# Designing a nanobody against a Providencia helix-turn-helix protein

The target is a DNA-binding helix-turn-helix protein from Providencia.

Target sequence: MKSNIISGQVGAFLRKSRKEKNMTGKQLAKLIGISQQQISRYEMGITSITLEQLDHFLIVLDKRWIDVINYIEKNTESEKRTENKGSMNKYTSWGDYSTKNIINNC

Starting nanobody, numbered sequentially along the chain: QVQLQESGGGLVQAGGSLRLSCVASGRGASNLKRVWFRQAPGKERKFVAAILTGDTILAESVKGRFTISRDNAKNTVHLQMNSLKPEDTAVYYCHSFNKSKRPNYWGKGTQVTVSS

Co-folded model of the target and the binder:
Amino acid sequence: MKSNIISGQVGAFLRKSRKEKNMTGKQLAKLIGISQQQISRYEMGITSITLEQLDHFLIVLDKRWIDVINYIEKNTESEKRTENKGSMNKYTSWGDYSTKNIINNC
Amino acid sequence: QVQLQESGGGLVQAGGSLRLSCVASGRGASNLKRVWFRQAPGKERKFVAAILTGDTILAESVKGRFTISRDNAKNTVHLQMNSLKPEDTAVYYCHSFNKSKRPNYWGKGTQVTVSS
Repeated sequence: MKSNIISGQVGAFLRKSRKEKNMTGKQLAKLIGISQQQISRYEMGITSITLEQLDHFLIVLDKRWIDVINYIEKNTESEKRTENKGSMNKYTSWGDYSTKNIINNC
Repeated sequence: QVQLQESGGGLVQAGGSLRLSCVASGRGASNLKRVWFRQAPGKERKFVAAILTGDTILAESVKGRFTISRDNAKNTVHLQMNSLKPEDTAVYYCHSFNKSKRPNYWGKGTQVTVSS
């Protein structure tokens, strides 16, 4: 079962960060103090991570909270930009015009 | 509260050895995990080795060449580096942390240069 997009993004960031440090999942599991299975579930975004546990990962991986935020926002903005291109041309013109005319005639 | 001081870096020829030390001072230093990272110019800090209560961890690239040990009486962790290679050239940093506490602590680093 896949969790929400944010859990997936956080998990991807953790996996990327671990690999940048040349750590195996087993080595990270030992440092964190959880099972290798739990590392995998966090990295895949299957298990939602608490803020305290995320902070522990960041300390071990030598990452800052801002690094997580930047990663999530960059990937989320890419998805929003793609969706906005598809829907923006059709949606915004109509609403303002109709509402204004109704209010003024009352 | 915790201060970390690395020492033992220097210039060595390939195949040589160095012994790094990380001395911790301050309250509760003996209860902290100690991790060695290294940073080559223009690169991210990379994991090298860690020592936990009753356990040690080594990066795959250094297994068989490096060993890590602790002297609890002196709150000191040693990294014995044998069969050094040019790719081991980096600033070596000692990192210390407790799961429940920030800030975590870093030493100033010690330069290791391995010439070919």

Every structure and outcome here is a computed prediction, untested by experiment.

## CDR2 and its neighbours

What does V35G+A50G+D55S do, trimming side chains in the binder's CDR1 and CDR2 loops? The modelled interaction gets much weaker, and the starting design remains the incumbent. Originally, binder Val35 and Ala50 graze target Leu31, while binder Asp55 forms a salt bridge with target Lys30. The mutant cannot be placed reliably on the target. Losing the charge pair may matter, as may the flexibility of glycine, but this design cannot separate the two.

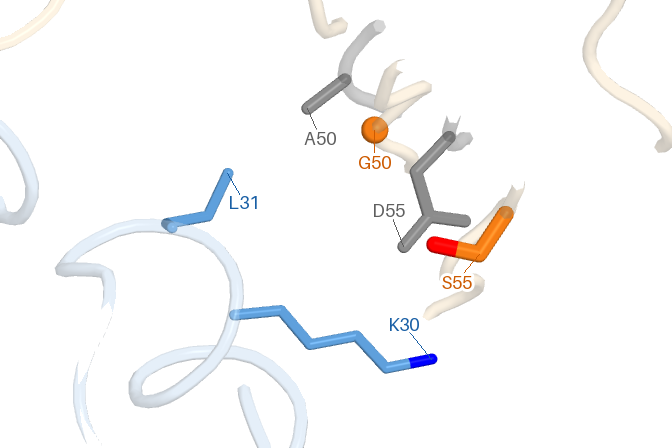
Binder mutations D55S and A50G near target Lys30 and Leu31, with old side chains in gray, new ones in orange and target residues in blue. These views use one predicted model apiece and draw its polar contacts as dashes; the text goes by what most predictions agree on, which may be fewer bonds.

How does A59T, further along CDR2, compare? The modelled interaction is essentially unchanged, so alanine stays. Binder Ala59 only brushes target Gln27, whereas threonine makes a hydrogen bond to target Asn22. Polar groups must give up water to pair with each other, which may cancel the benefit.

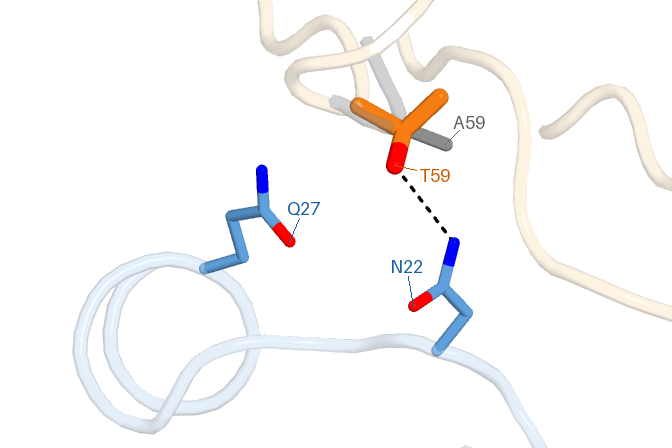
A59T beside target Asn22 and Gln27.

What about L52E, which puts an acid in CDR2? This weakens the modelled interaction and is dropped. Binder Leu52 rests against target Lys30, and although glutamate might seem a natural partner for lysine, no dependable binding arrangement emerges. There are therefore no new contacts to explain the loss.

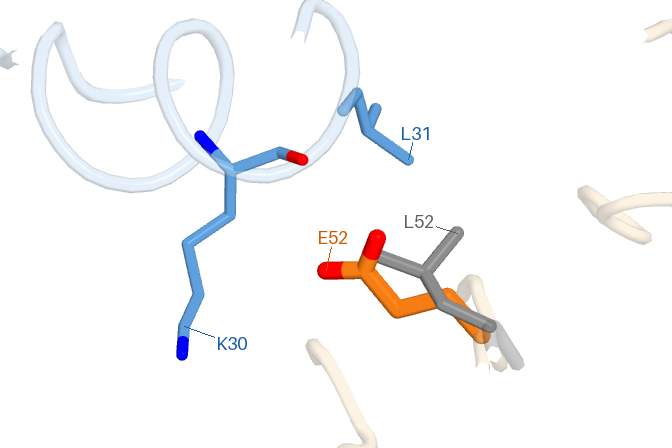
L52E with target Lys30 and Leu31.

## Hydrophobic side chains in CDR2 and CDR3

How does L52Q+I57L+F97L fare, spanning both loops? The modelled interaction comes out weaker, and the incumbent stands. Binder Gln52 trades packing on target Lys30 for a hydrogen bond to its backbone. Binder Leu57 keeps isoleucine's contacts with target Lys30 and Leu31 but loses Gln27. In CDR3, Leu97 covers target Ile59 and Val60 as phenylalanine does, while binder Lys99 slips off target His56. No single mutation can be blamed.

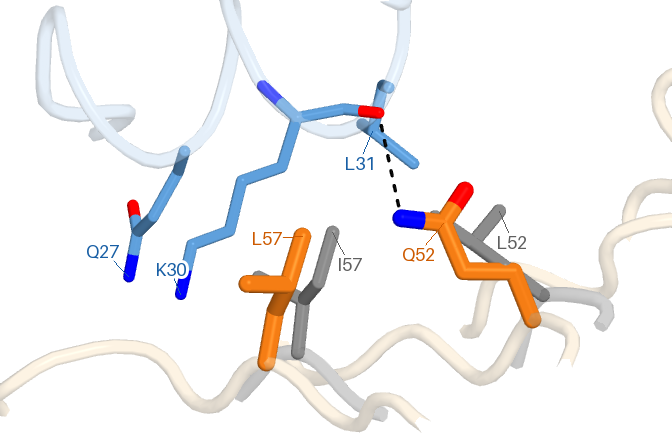
I57L and L52Q near target Gln27, Lys30 and Leu31.

What happens with F97H, a more polar ring in CDR3? The modelled interaction holds level, and the mutation is not kept. Binder Phe97 lies against target Ile59 and Val60, while histidine retains only Ile59. This position seems able to spare some hydrophobic contact.

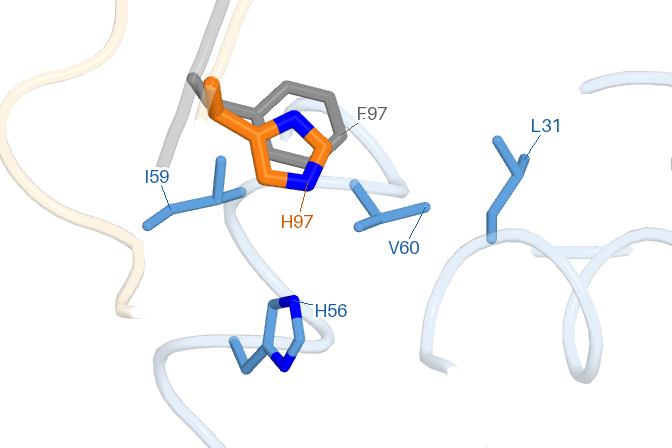
F97H among target Leu31, His56, Ile59 and Val60.

And L52V+I57L+N104S, again across both loops? The modelled interaction gets stronger, making this design the incumbent. Binder Leu57 packs against target Gln27, Lys30 and Leu31, just as isoleucine does. The other two side chains shrink: Val52 now only skims target Lys30 and Leu31, and Ser104 grazes target Ile59, where Asn104 sat closely. These contacts do not explain the gain, and all three mutations go forward together.

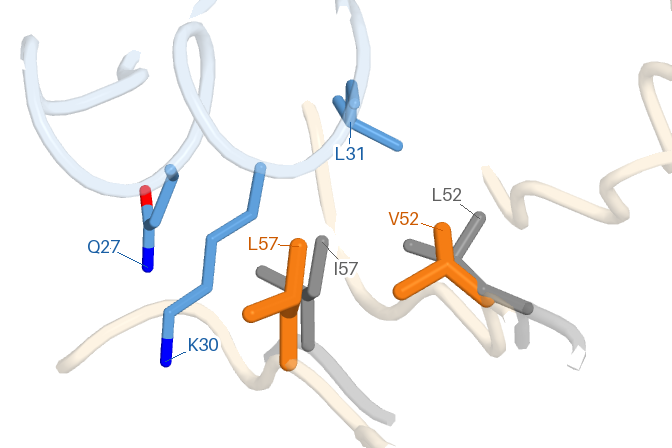
I57L and L52V beside target Gln27, Lys30 and Leu31.

## The salt bridges and the surface around target Lys30

What comes of A50V+D55G+R102A, two mutations in CDR2 and one in CDR3? A far weaker modelled interaction, so all are discarded. In the incumbent, binder Asp55 pairs with target Lys30, and binder Arg102 pairs with the target's own Asp55 while leaning on target Ile59. The mutant lacks both charges, adds bulk near target Leu31 and finds no reliable placement. The missing salt bridges are plausible causes, though valine could contribute.

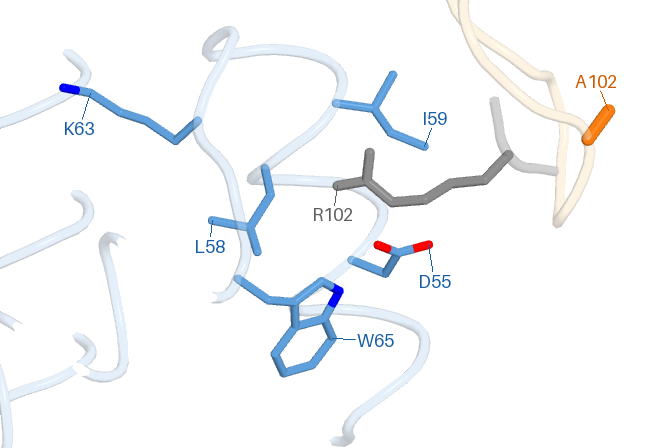
R102A overlaid on the incumbent's pose, near target Asp55, Ile59 and Trp65.

What does L57S alone do in CDR2? The modelled interaction weakens, and leucine is retained. Binder Leu57 covers target Gln27, Lys30 and Leu31, but serine hardly reaches Gln27 and Lys30. Nearby contacts shift too: binder Val35 settles onto target Leu31, and framework Phe37 leaves target Met23. A small polar group probably cannot replace leucine against Leu31 and the hydrocarbon stem of Lys30.

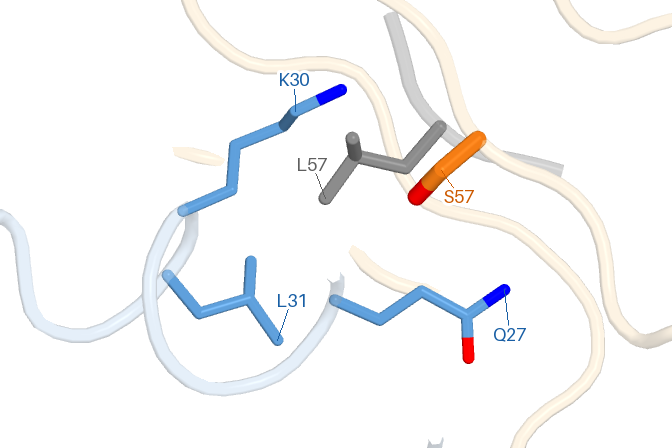
L57S facing target Gln27, Lys30 and Leu31.

How does the same loop respond to A50F? The modelled interaction becomes much weaker, so Ala50 stays. Alanine only just meets target Leu31, whereas phenylalanine presses against Lys30 and Leu31. Meanwhile, binder Leu57 loses target Leu31, binder Phe37 loses target Met23, and binder His95 loses a hydrogen bond to the backbone of target Ile59. The ring appears to make its contacts by crowding out others.

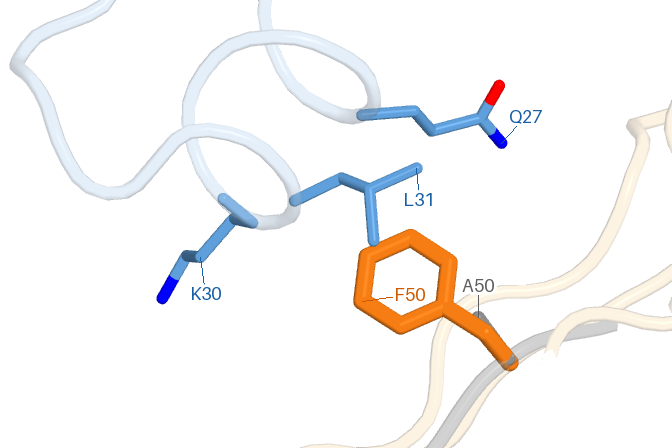
A50F next to target Gln27, Lys30 and Leu31.

Where does D55E+A59D+R102Y, which makes the binder more negative, lead? To a sharply weaker modelled interaction, leaving the incumbent in place. Binder Glu55 preserves the salt bridge to target Lys30, and binder Asp59 merely brushes target Asn22 and Gln27. Binder Tyr102 offers target Asp55 a hydrogen bond in place of arginine's salt bridge and no longer packs against target Ile59. That exchange is a likely cost, but it is not tested alone here.

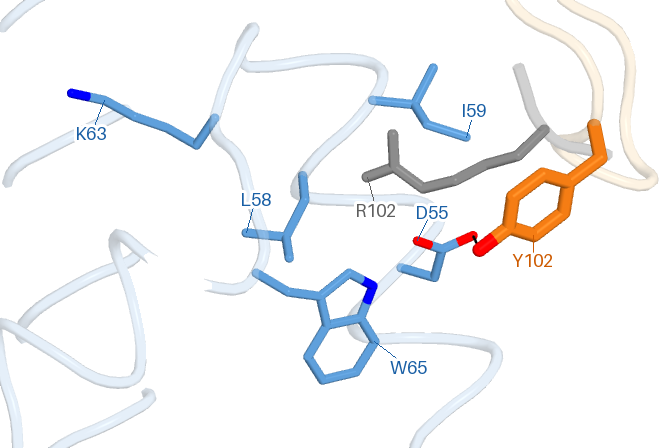
R102Y near target Asp55, Ile59 and Trp65.

## The patch around target Leu31 and Ile59

What is the effect of K99L in CDR3? It strengthens the modelled interaction and joins the incumbent. Binder Lys99 makes only glancing contact with target His56. Leucine nestles among target Ile32, His56, Ile59 and Val60, and its backbone forms a hydrogen bond to His56, although binder Arg102 comes away from Ile59. This largely nonpolar patch presumably suits a neutral side chain better than a charged one.

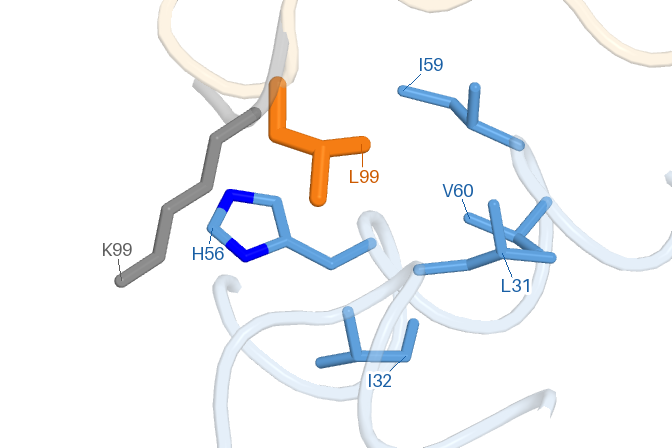
K99L among target Leu31, Ile32, His56, Ile59 and Val60.

What if L57G removes that CDR2 side chain altogether? The modelled interaction weakens greatly, and the mutation is rejected. Leucine's packing on target Gln27, Lys30 and Leu31 dwindles to a faint touch on Gln27. Binder Val35, Val52 and Phe97 pick up contacts on that surface, while binder Phe37 loses target Lys21. Together with the serine result, this suggests that position 57 needs nonpolar bulk, and glycine may also loosen the backbone.

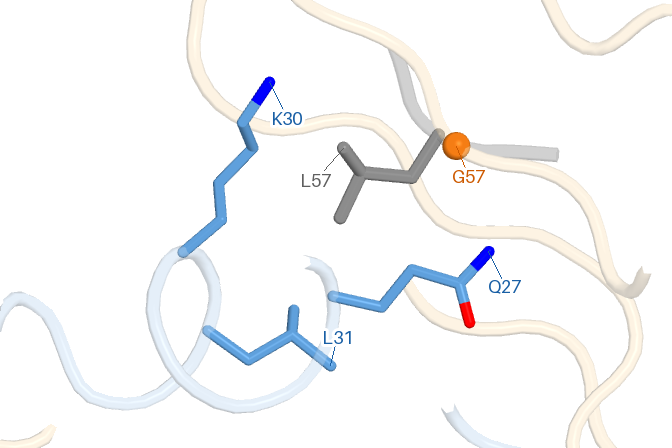
L57G opposite target Gln27, Lys30 and Leu31.

How does V52M+F97L+L99W, a reshuffle of hydrophobic side chains, turn out? Its modelled interaction is much weaker, and nothing is carried forward. Binder Met52 sits more closely on target Lys30 and Leu31 than valine does, and binder Leu97 keeps target Ile59 and Val60. Binder Trp99, however, retains only the His56 packing from leucine's target contacts. Tryptophan may be too large there, though the other mutations cloud the comparison.

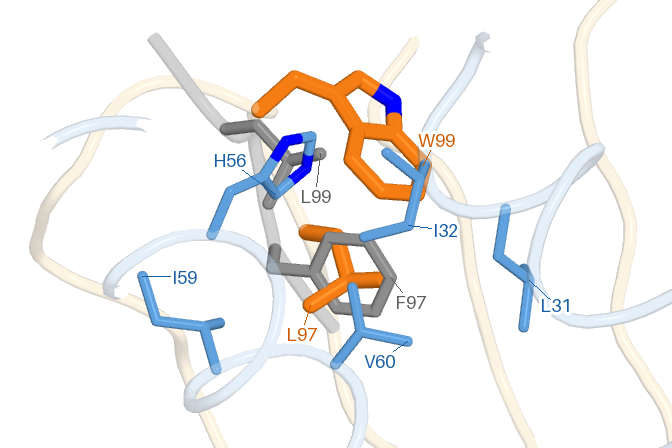
L99W and F97L with target Leu31, Ile32, His56, Ile59 and Val60.

What follows from L57Y+H95M+R102Y, across CDR2 and CDR3? The modelled interaction is far weaker than the incumbent's, so the design is set aside. Binder Tyr57 holds on to target Lys30 alone, and binder Asp55 loses its salt bridge to that lysine. Binder Tyr102 again replaces the charge pair with target Asp55 by a hydrogen bond, and binder Leu99 loses target Val60. Binder Met95 packs against target Ile59 more closely than histidine does, apparently too little to compensate.

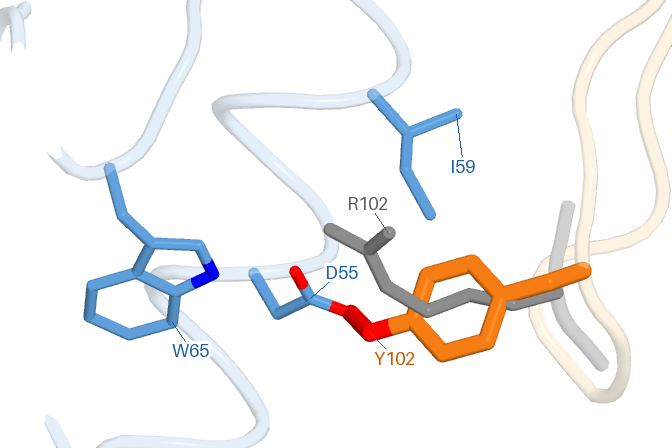
R102Y beside target Asp55, Ile59 and Trp65.

## Charge and side-chain size in CDR3 and CDR2

What does P103E do, swapping a CDR3 proline for an acid? The modelled interaction grows stronger, and this design becomes the incumbent. Binder Pro103 has no lasting target contact, and glutamate only grazes target Ile59, so direct contacts explain little. Elsewhere, binder Phe97 gains target Leu31, while framework Arg45 loses a salt bridge to target Asp62. Releasing proline's backbone constraint may let the loop settle differently.

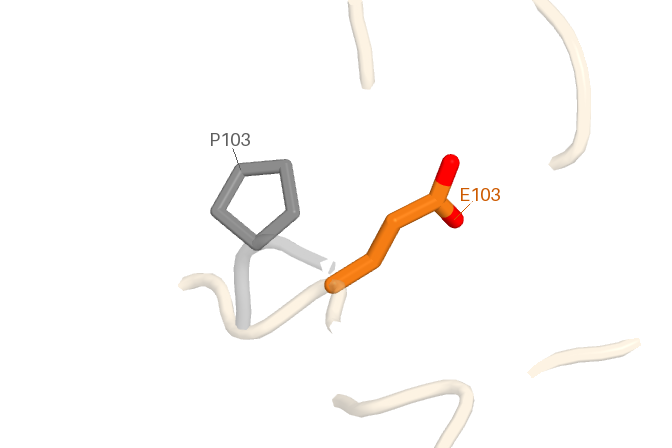
P103E, with no target residue near enough to be drawn.

What about R102I, right next door? The modelled interaction gets much weaker, and arginine stays. Binder Arg102 lies against target Asp55 and forms a salt bridge with it, whereas the isoleucine design has no trustworthy placement. This mutation isolates the position, and suggests that arginine's charge and reach matter. That fits the earlier losses in designs carrying alanine or tyrosine here.

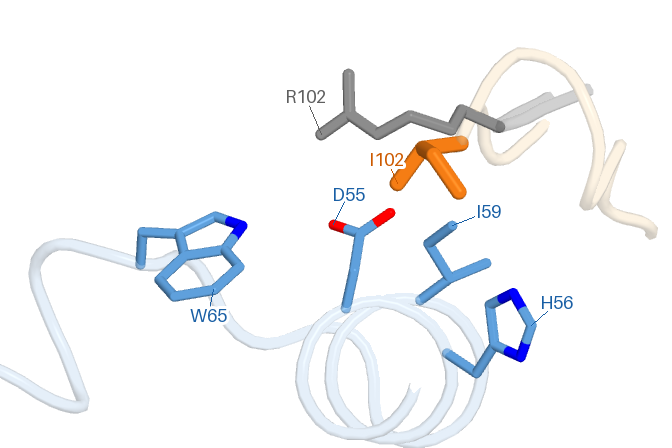
R102I overlaid on the incumbent's pose, near target Asp55, His56, Ile59 and Trp65.

How does D55E behave on its own in CDR2? The modelled interaction stays about the same, and aspartate is kept. Either acid packs against target Lys30 and forms the salt bridge, so the extra length seems tolerable. This points toward A59D, R102Y or the combination as the source of the earlier loss with D55E+A59D+R102Y.

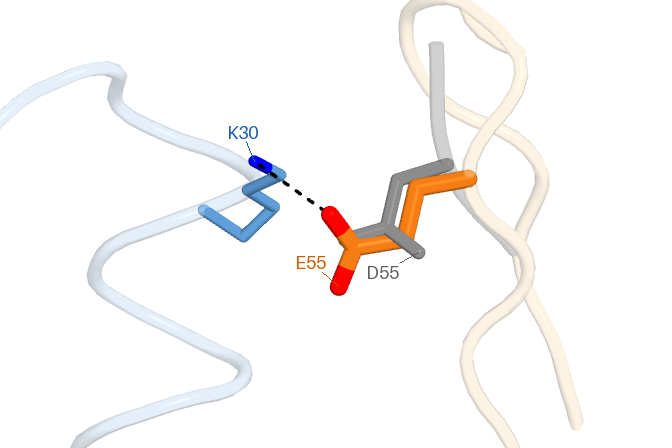
D55E beside target Lys30.

What changes with L99T, a smaller and more polar CDR3 residue? The modelled interaction is comparable, and the incumbent keeps leucine. Threonine still packs against target His56 and Ile59 but gives up Ile32 and Val60. The gain from K99L may therefore owe more to replacing lysine with a compact, neutral residue than to covering the whole patch.

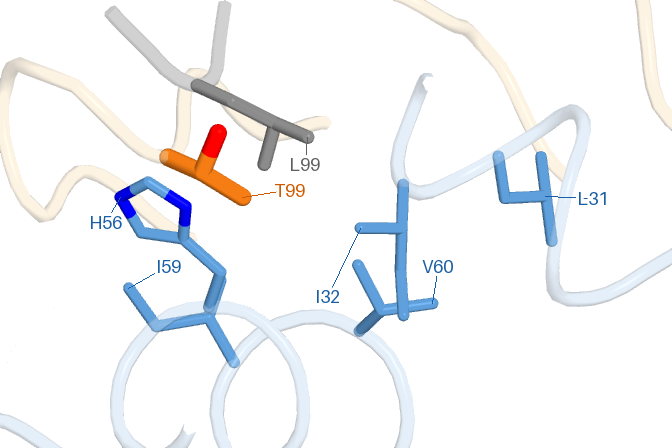
L99T among target Leu31, Ile32, His56, Ile59 and Val60.

## The whole interface

The best design carries L52V+I57L+K99L+P103E+N104S, and its modelled interaction is far stronger than the starting nanobody's, with a confidently predicted interface.

Its sequence: QVQLQESGGGLVQAGGSLRLSCVASGRGASNLKRVWFRQAPGKERKFVAAIVTGDTLLAESVKGRFTISRDNAKNTVHLQMNSLKPEDTAVYYCHSFNLSKRESYWGKGTQVTVSS

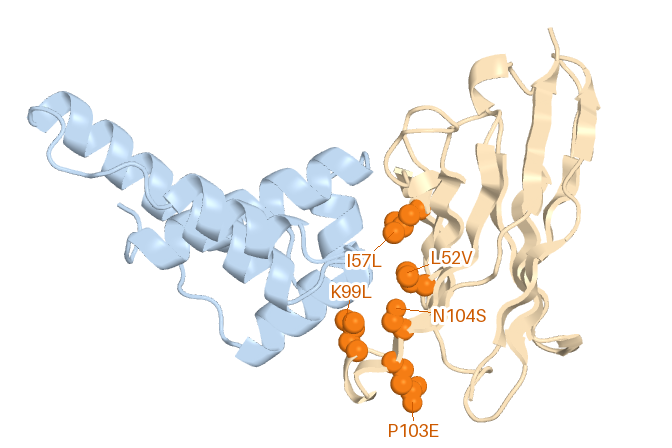
The final complex, with the target in pale blue, the binder in pale orange and side chains that differ from the start as orange spheres.

The predictions favor a binder that covers the target's nonpolar surface and pairs with the charges beside it. Binder position 57 suits an aliphatic side chain such as leucine against target Lys30 and Leu31. Position 99 suits a compact, neutral one, leucine or threonine, against target His56 and Ile59. Binder Phe97 spans target Leu31, Ile59 and Val60, though histidine does about as well in the starting design.

For the charges, the predictions favor arginine at binder position 102, facing target Asp55, and accept either acid at binder position 55, facing target Lys30. They also prefer glutamate to proline at binder position 103, perhaps through loop shape. The framework contributes contacts that these mutations do not test directly, including Phe37 and Phe47 at target Lys21 and Met23, and Trp106 at target Asp62.

The changes to avoid, by these predictions, are shrinking binder position 57 to serine or glycine, replacing Arg102, putting glutamate at 52, and fitting a large ring at 50 or, less certainly, at 99. A new contact seems worth little when it displaces those already in place.